# Designing a helical minibinder against a TrkA family potassium uptake protein

A binder at this site must cover greasy side chains while accommodating the charges beside them. The target, a TrkA family potassium uptake protein from Eubacterium, presents a largely helical surface where Met56, Ile84, Met85, Met88 and Val114 lie among Glu81, Glu92 and Lys113. All structures and changes in affinity described here are computed, not measured.

Target sequence: MKNNKQFAVIGLGRFGRAVVETLVASGYDVMGCDKNMEAVKQMEHIATDVMQLDVMNEDAMQYIGLNNFDVVIVAIGESLEASIMATMYAKEKGVKTVIAKAIGTPQKKLLEKVGADKVLMPERDSGQRLAISLVTSNVLEYITVSDKFGIAEIGVVDKWVDKTLQDANIRAKYGINVVAIKRGGDVIVTPPPDIKILETDTLVVIGENANIAKFS

Starting binder, 90 residues: MSDLEELFADLQKAFNMLTEEAKKAGDRMAREDNKEEILNEFKQLIYKNFNKIYYKHHKKLTEEERENLLKIFIKMLEILTAIAKKKAAQ

Folding the sequences together gives this model.
Amino acid sequence: MKNNKQFAVIGLGRFGRAVVETLVASGYDVMGCDKNMEAVKQMEHIATDVMQLDVMNEDAMQYIGLNNFDVVIVAIGESLEASIMATMYAKEKGVKTVIAKAIGTPQKKLLEKVGADKVLMPERDSGQRLAISLVTSNVLEYITVSDKFGIAEIGVVDKWVDKTLQDANIRAKYGINVVAIKRGGDVIVTPPPDIKILETDTLVVIGENANIAKFS
Amino acid sequence: MSDLEELFADLQKAFNMLTEEAKKAGDRMAREDNKEEILNEFKQLIYKNFNKIYYKHHKKLTEEERENLLKIFIKMLEILTAIAKKKAAQ
């Protein structure tokens, strides 16, 4: 069944299109908007509705009727000015949730100050995740939960092999908590303190990002 | 011939009016239980006035001037919100 929540996505680059596709696949109505008519035409058969929209054109912004949407996603990658104006206009119309894309931290801070409820940096976050994976031999998978902490899969450090979790004393020594062990296709959740760590294990850990990053 | 003079006149007129509206919003917030709703209504009024000024002027401004205008809007939003909250605490 379709949900009643109404979405508008302004900006149909790679990020915006992925948002539209995923929301529609999840059963929601989505309006897709872009300044570029070619981007609009590409999404015509995917989004519930599409509209050519230049956020710098006041008449066009009035026509779209942003007050009819519960969530507006501002996915404009090339123009901070356009992103700010789309955000400010959505806030004027009382949109409950305005989510904006930023390419970097200075832009994120500005968008937050003008009223964006959430600001994402998908390119920076993906690049950061890639770089971490390339320089850490013991971190196999990393999920950022917030600015400060994350969940990661790490390989066993040589000095842990054949010790129990208790004897390895990982939380006290490294500031991370082992919440599961992946072993031979099985997942051991809340592993007992007397479990022996095997060289082939993968440890699922939670902790501050800085502490997790030390495992290279 | 006065693009920047017209802009600053519009900004000053809007800020003066919005300052009085901030005090009224604060007074209502002090009396009524729906404080968050009142503050949000006032913020919408702030955005409406800033957007009107931006759309009126932006085509007449250089890129640097538009950036400065947006910084001015951010500062005014912070000040006006603070005025309303301070008045509500009285």

The binder engages through its second and third helices. Each candidate introduces mutations into the parent sequence, the best binder so far.

## Leucine 70 to lysine

Predicted affinity after mutating leucine 70 to lysine is reduced. On the third helix, Leu70 packs against target Glu81 and Ile84, whereas the candidate has no reliable binding geometry. Despite the neighbouring acid, a charge probably suits this partly nonpolar position poorly.

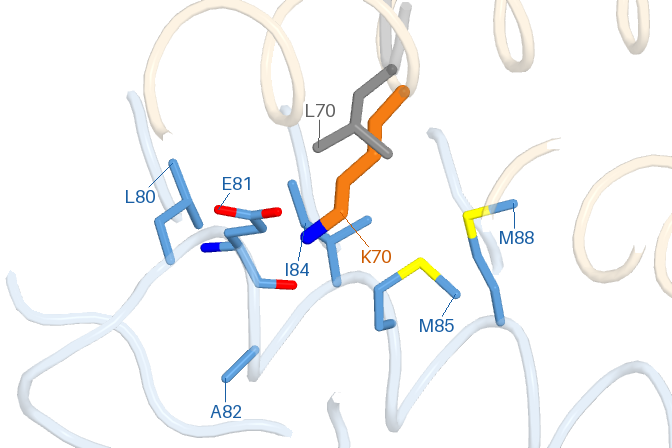
Leucine 70 to lysine, overlaid on the parent pose near target Glu81 and Ile84, with the old side chain gray, the new orange and the target blue. Throughout, dashed lines are the polar contacts of just the one model drawn; some don't hold up in repeat predictions, and the text doesn't count them.

## Glutamine 44 to leucine, phenylalanine 50 to leucine and leucine 70 to phenylalanine

Modelled affinity after these mutations stands far below the parent's, and the docking becomes uncertain. On the second helix, Gln44 hydrogen-bonds to the target's Glu92 backbone, which a leucine side chain cannot do, and Phe50 contacts target Met88. Phenylalanine might also crowd position 70, but the effects cannot be separated.

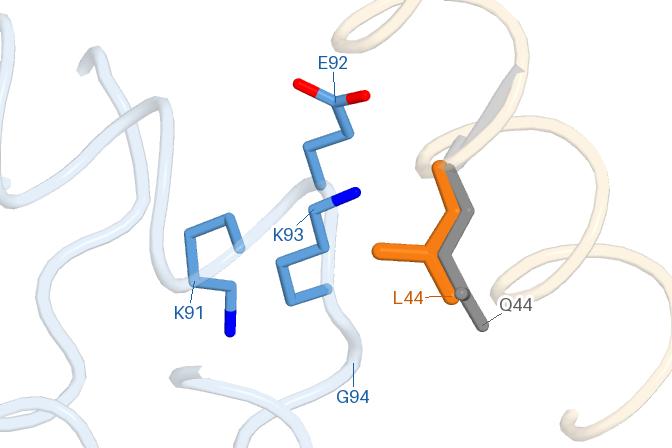
Glutamine 44 to leucine, overlaid on the parent pose near target Glu92 and Gly94.

## Phenylalanine 50 to leucine and lysine 71 to leucine

The sequence containing this pair is predicted to bind far more tightly and becomes the parent. Leu50 retains the contact with target Met88, while Leu71, on the third helix, grazes target Leu110 where lysine had no stable partner. Better nonpolar fit is plausible, although these modest changes hardly explain so large a gain, and neither mutation can be credited alone.

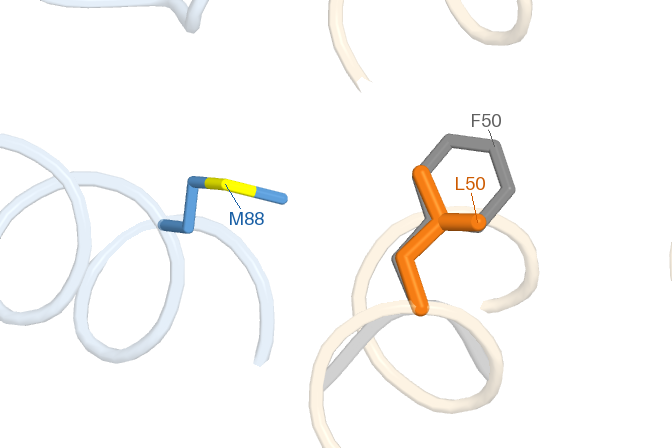
Phenylalanine 50 to leucine beside target Met88.

## Glutamine 44 to asparagine and arginine 66 to asparagine

Incorporating both asparagines is expected to reduce affinity sharply, and no dependable pose emerges. The shorter side chain at 44 may not reach the target's Glu92 backbone, while the third helix gives up Arg66 and its salt bridge to target Glu81.

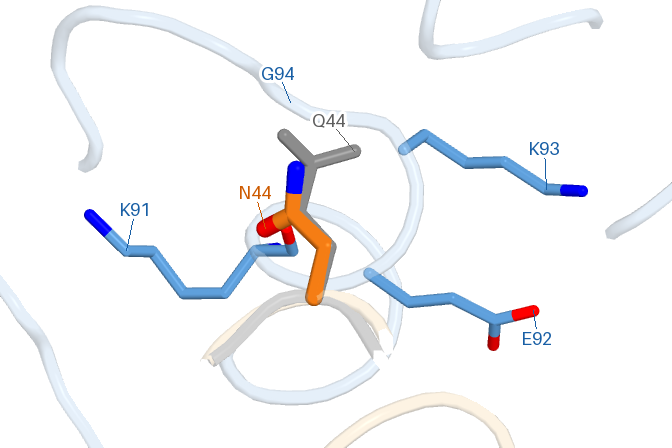
Glutamine 44 to asparagine, overlaid on the parent pose near target Glu92 and Gly94.

## Asparagine 51 to aspartate, leucine 70 to phenylalanine and phenylalanine 73 to tyrosine

This candidate is predicted to bind far worse and cannot be placed confidently on the target. Binder Asn51 hydrogen-bonds to the target's Met88 backbone and Glu92; aspartate lacks its donor group and could repel that glutamate. Extra bulk at 70, or a hydroxyl where Phe73 meets target Met88, may also contribute.

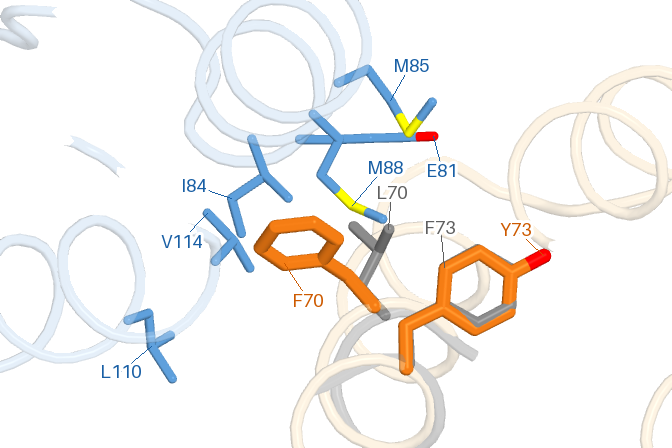
Leucine 70 to phenylalanine and phenylalanine 73 to tyrosine, overlaid on the parent pose near target Ile84 and Met88.

## Glutamine 44 to arginine, lysine 59 to glycine and glutamate 63 to lysine

Computed affinity after these mutations improves, and all three carry forward. Arg44 only brushes target Lys91, Glu92 and Gly94, giving up glutamine's hydrogen bond, while positions 59 and 63 make no lasting contact before or after. Added positive charge may complement the target's glutamates, but the contacts leave the gain unexplained.

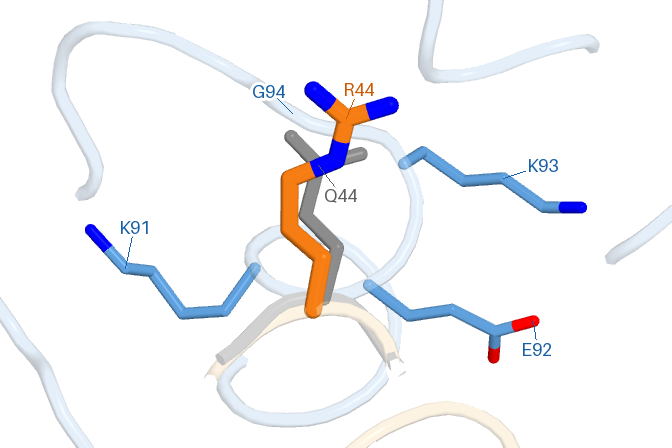
Glutamine 44 to arginine beside target Lys91, Glu92 and Gly94.

## Arginine 66 to valine

Predicted affinity after mutating arginine 66 to valine falls far below the parent's, with no convincing pose. Short, uncharged valine cannot reproduce the salt bridge to target Glu81. Together with the earlier asparagine candidate, this suggests that the ion pair helps anchor the binder.

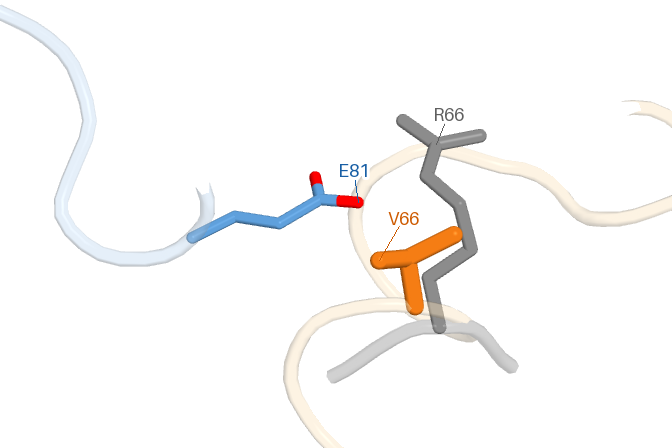
Arginine 66 to valine, overlaid on the parent pose near target Glu81.

## Tyrosine 54 to lysine and leucine 70 to methionine

The sequence containing both mutations is predicted to bind far more loosely, its placement unresolved. Tyr54, on the second helix, covers target Met56 and Met85 and hydrogen-bonds to Glu81. Lysine could pair with the acid but offers no ring for the methionines. The contribution of methionine at 70 remains unknown.

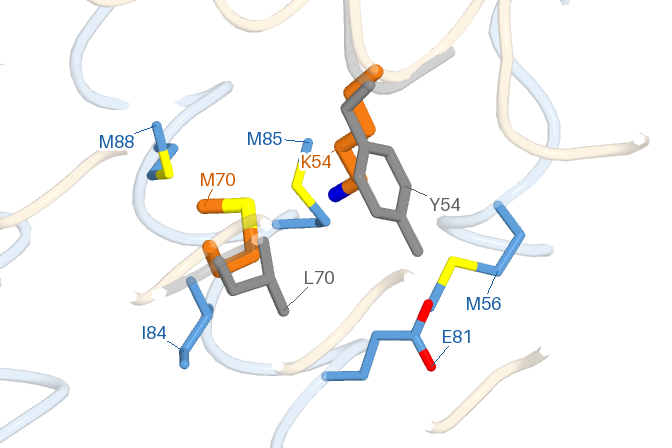
Tyrosine 54 to lysine and leucine 70 to methionine, overlaid on the parent pose near target Met56, Glu81 and Met85.

## Leucine 70 to glutamate

Mutating leucine 70 to glutamate is expected to reduce affinity greatly and leaves the docking undetermined. In this parent, Leu70 contacts target Glu81, Ile84 and Met85. Both charges have now fared poorly here, suggesting a cost of burial that repulsion from Glu81 may compound for glutamate.

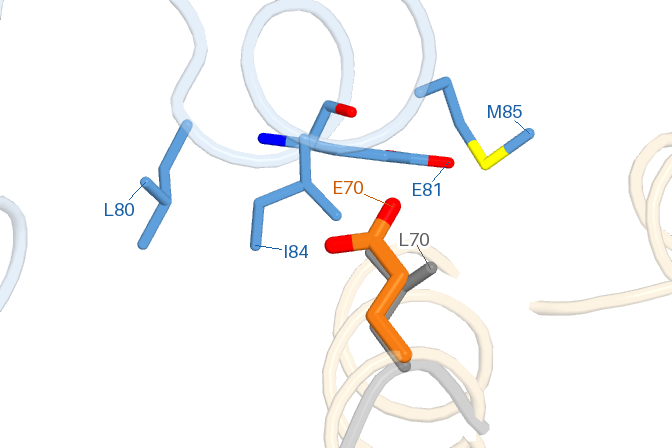
Leucine 70 to glutamate, overlaid on the parent pose near target Glu81, Ile84 and Met85.

## Tyrosine 55 to arginine

The tyrosine 55 to arginine candidate is predicted to bind far worse. On the second helix, arginine still reaches target Glu58 and Tyr89 but loses tyrosine's packing against Met56 and Met85 and its hydrogen bond to the Val55 backbone. Binder His58 also loses its bond to the target's Met56 backbone. A new contact between binder Arg44 and target Gly94 apparently cannot compensate.

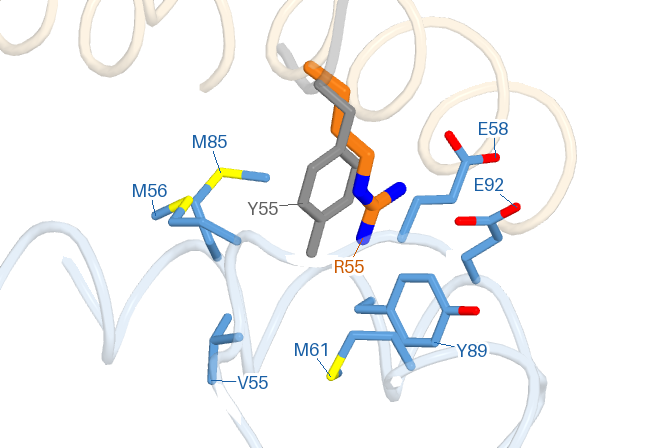
Tyrosine 55 to arginine among target Val55, Met56, Glu58, Met85 and Tyr89.

## Arginine 44 to methionine, tyrosine 47 to glutamine and tyrosine 55 to phenylalanine

Modelled affinity after these mutations is greatly reduced. Met44 rests on target Gly94. On the same helix, Gln47 keeps tyrosine's hydrogen bond to the target's Val114 backbone but loses packing against Met88 and Val114. Phe55 preserves the ring contacts without the bond to target Val55, and binder His58 disengages from target Met56. Both substitutions at 55 thus accompany a loosened His58, hinting that the hydroxyl helps seat this end.

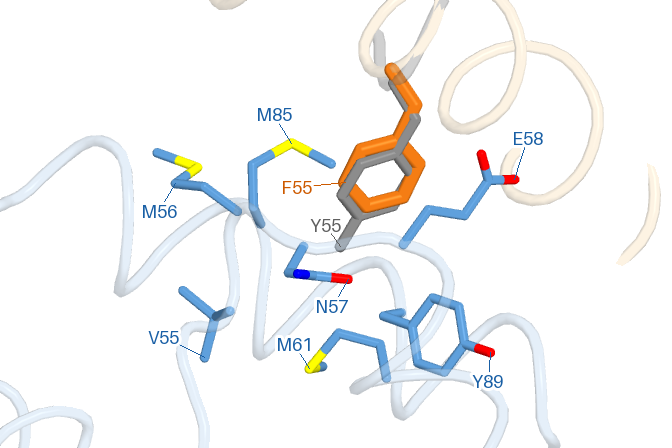
Tyrosine 55 to phenylalanine among target Val55, Met56, Met85 and Tyr89.

## Arginine 44 to methionine, asparagine 51 to proline and isoleucine 74 to leucine

Computed affinity for this candidate stands far below the parent's, without a trustworthy pose. Proline removes the hydrogen-bonding side chain at 51 and may distort the second helix. The lost charge at 44, or reshaping Ile74 where it meets target Leu110, Lys113 and Val114, could also matter.

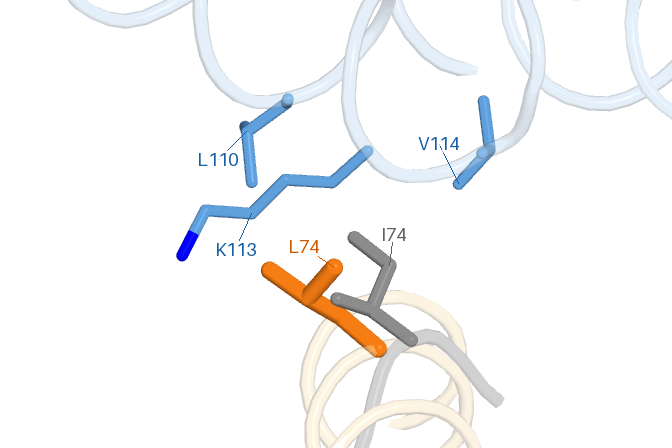
Isoleucine 74 to leucine beside target Leu110, Lys113 and Val114.

## Histidine 58 to aspartate

With histidine 58 changed to aspartate, the sequence is predicted to bind far more loosely and has no settled orientation. Late in the second helix, histidine both packs against target Met56 and hydrogen-bonds to its backbone. A short carboxylate probably replaces neither interaction well.

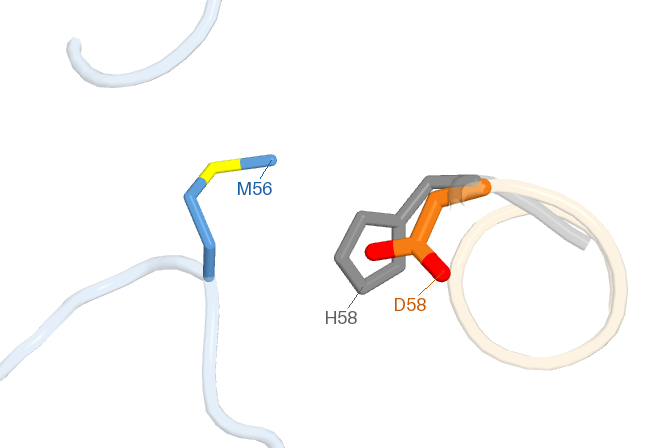
Histidine 58 to aspartate beside target Met56.

## Tyrosine 47 to arginine, lysine 48 to phenylalanine and glutamate 78 to aspartate

Incorporating these mutations is expected to reduce affinity. Arg47 keeps most of tyrosine's contacts but loses packing against target Val114. Phe48 still touches target Glu92, now without a complementary charge, and Asp78, on the third helix, preserves the salt bridge to target Lys113. New contacts, from binder Lys52 to target Glu58 and binder Arg44 to target Gly94, seem insufficient to offset the losses.

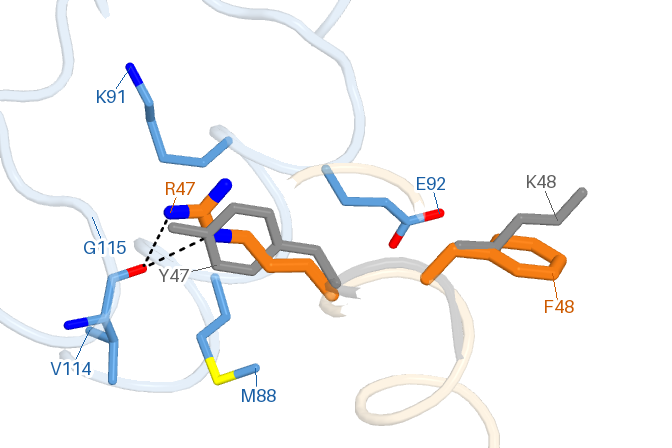
Tyrosine 47 to arginine and lysine 48 to phenylalanine near target Met88, Glu92 and Val114.

## Lysine 48 to arginine

The lysine 48 to arginine candidate is predicted to bind better and becomes the parent. Both side chains pack against target Glu92, and binder Leu77 loses its contact with target Val114. Arginine's broader charged group may suit the glutamate, but no new contact accounts for the gain.

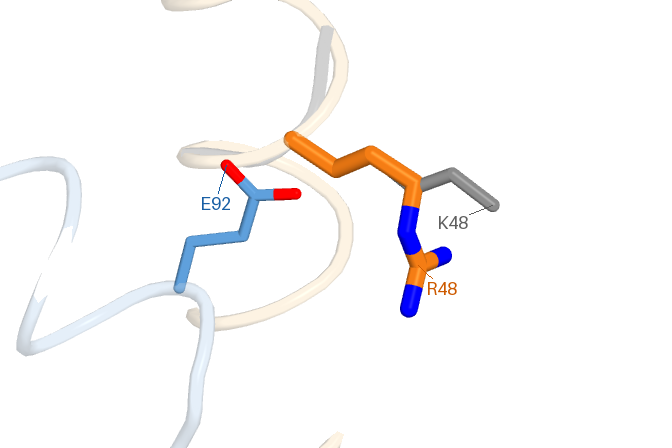
Lysine 48 to arginine beside target Glu92.

## What the target asks of a binder

The best design carries Arg44, Arg48, Leu50, Gly59, Lys63 and Leu71. It has a confidently modelled interface and far stronger predicted binding than the starting binder.

Final sequence: MSDLEELFADLQKAFNMLTEEAKKAGDRMAREDNKEEILNEFKRLIYRNLNKIYYKHHGKLTKEERENLLLIFIKMLEILTAIAKKKAAQ

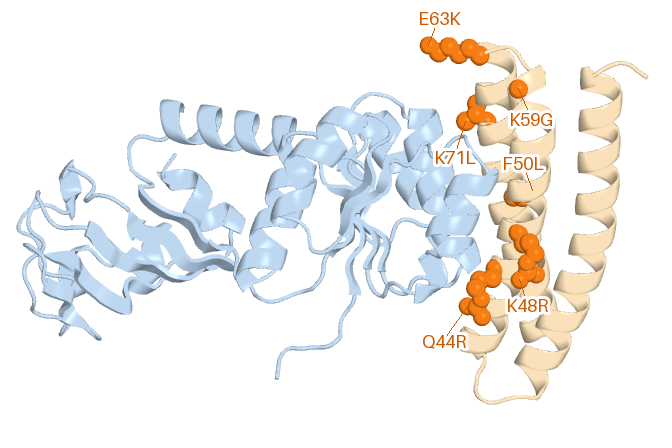
The final complex, with the target pale blue, the binder pale orange and side chains that differ from the start shown as orange spheres.

The predictions favor nonpolar binder side chains at 50, 70, 73 and 74 over the target's Ile84, Met88 and Val114. They also favor residues that both pack and hydrogen-bond: Tyr47 at the target's Val114, Asn51 at Met88, and Tyr54, Tyr55 and His58 around Met56. At the margins, binder Arg66 pairs with target Glu81, arginines at 44 and 48 lie against target Glu92, and an acid at 78 meets target Lys113.

Single mutations argue against charge at 70, arginine at 55, aspartate at 58 and removing the salt bridge at 66. The cases against replacing Tyr47, Asn51 or Tyr54, and for the two new leucines and Arg44, are more tentative because they rest on combined mutations.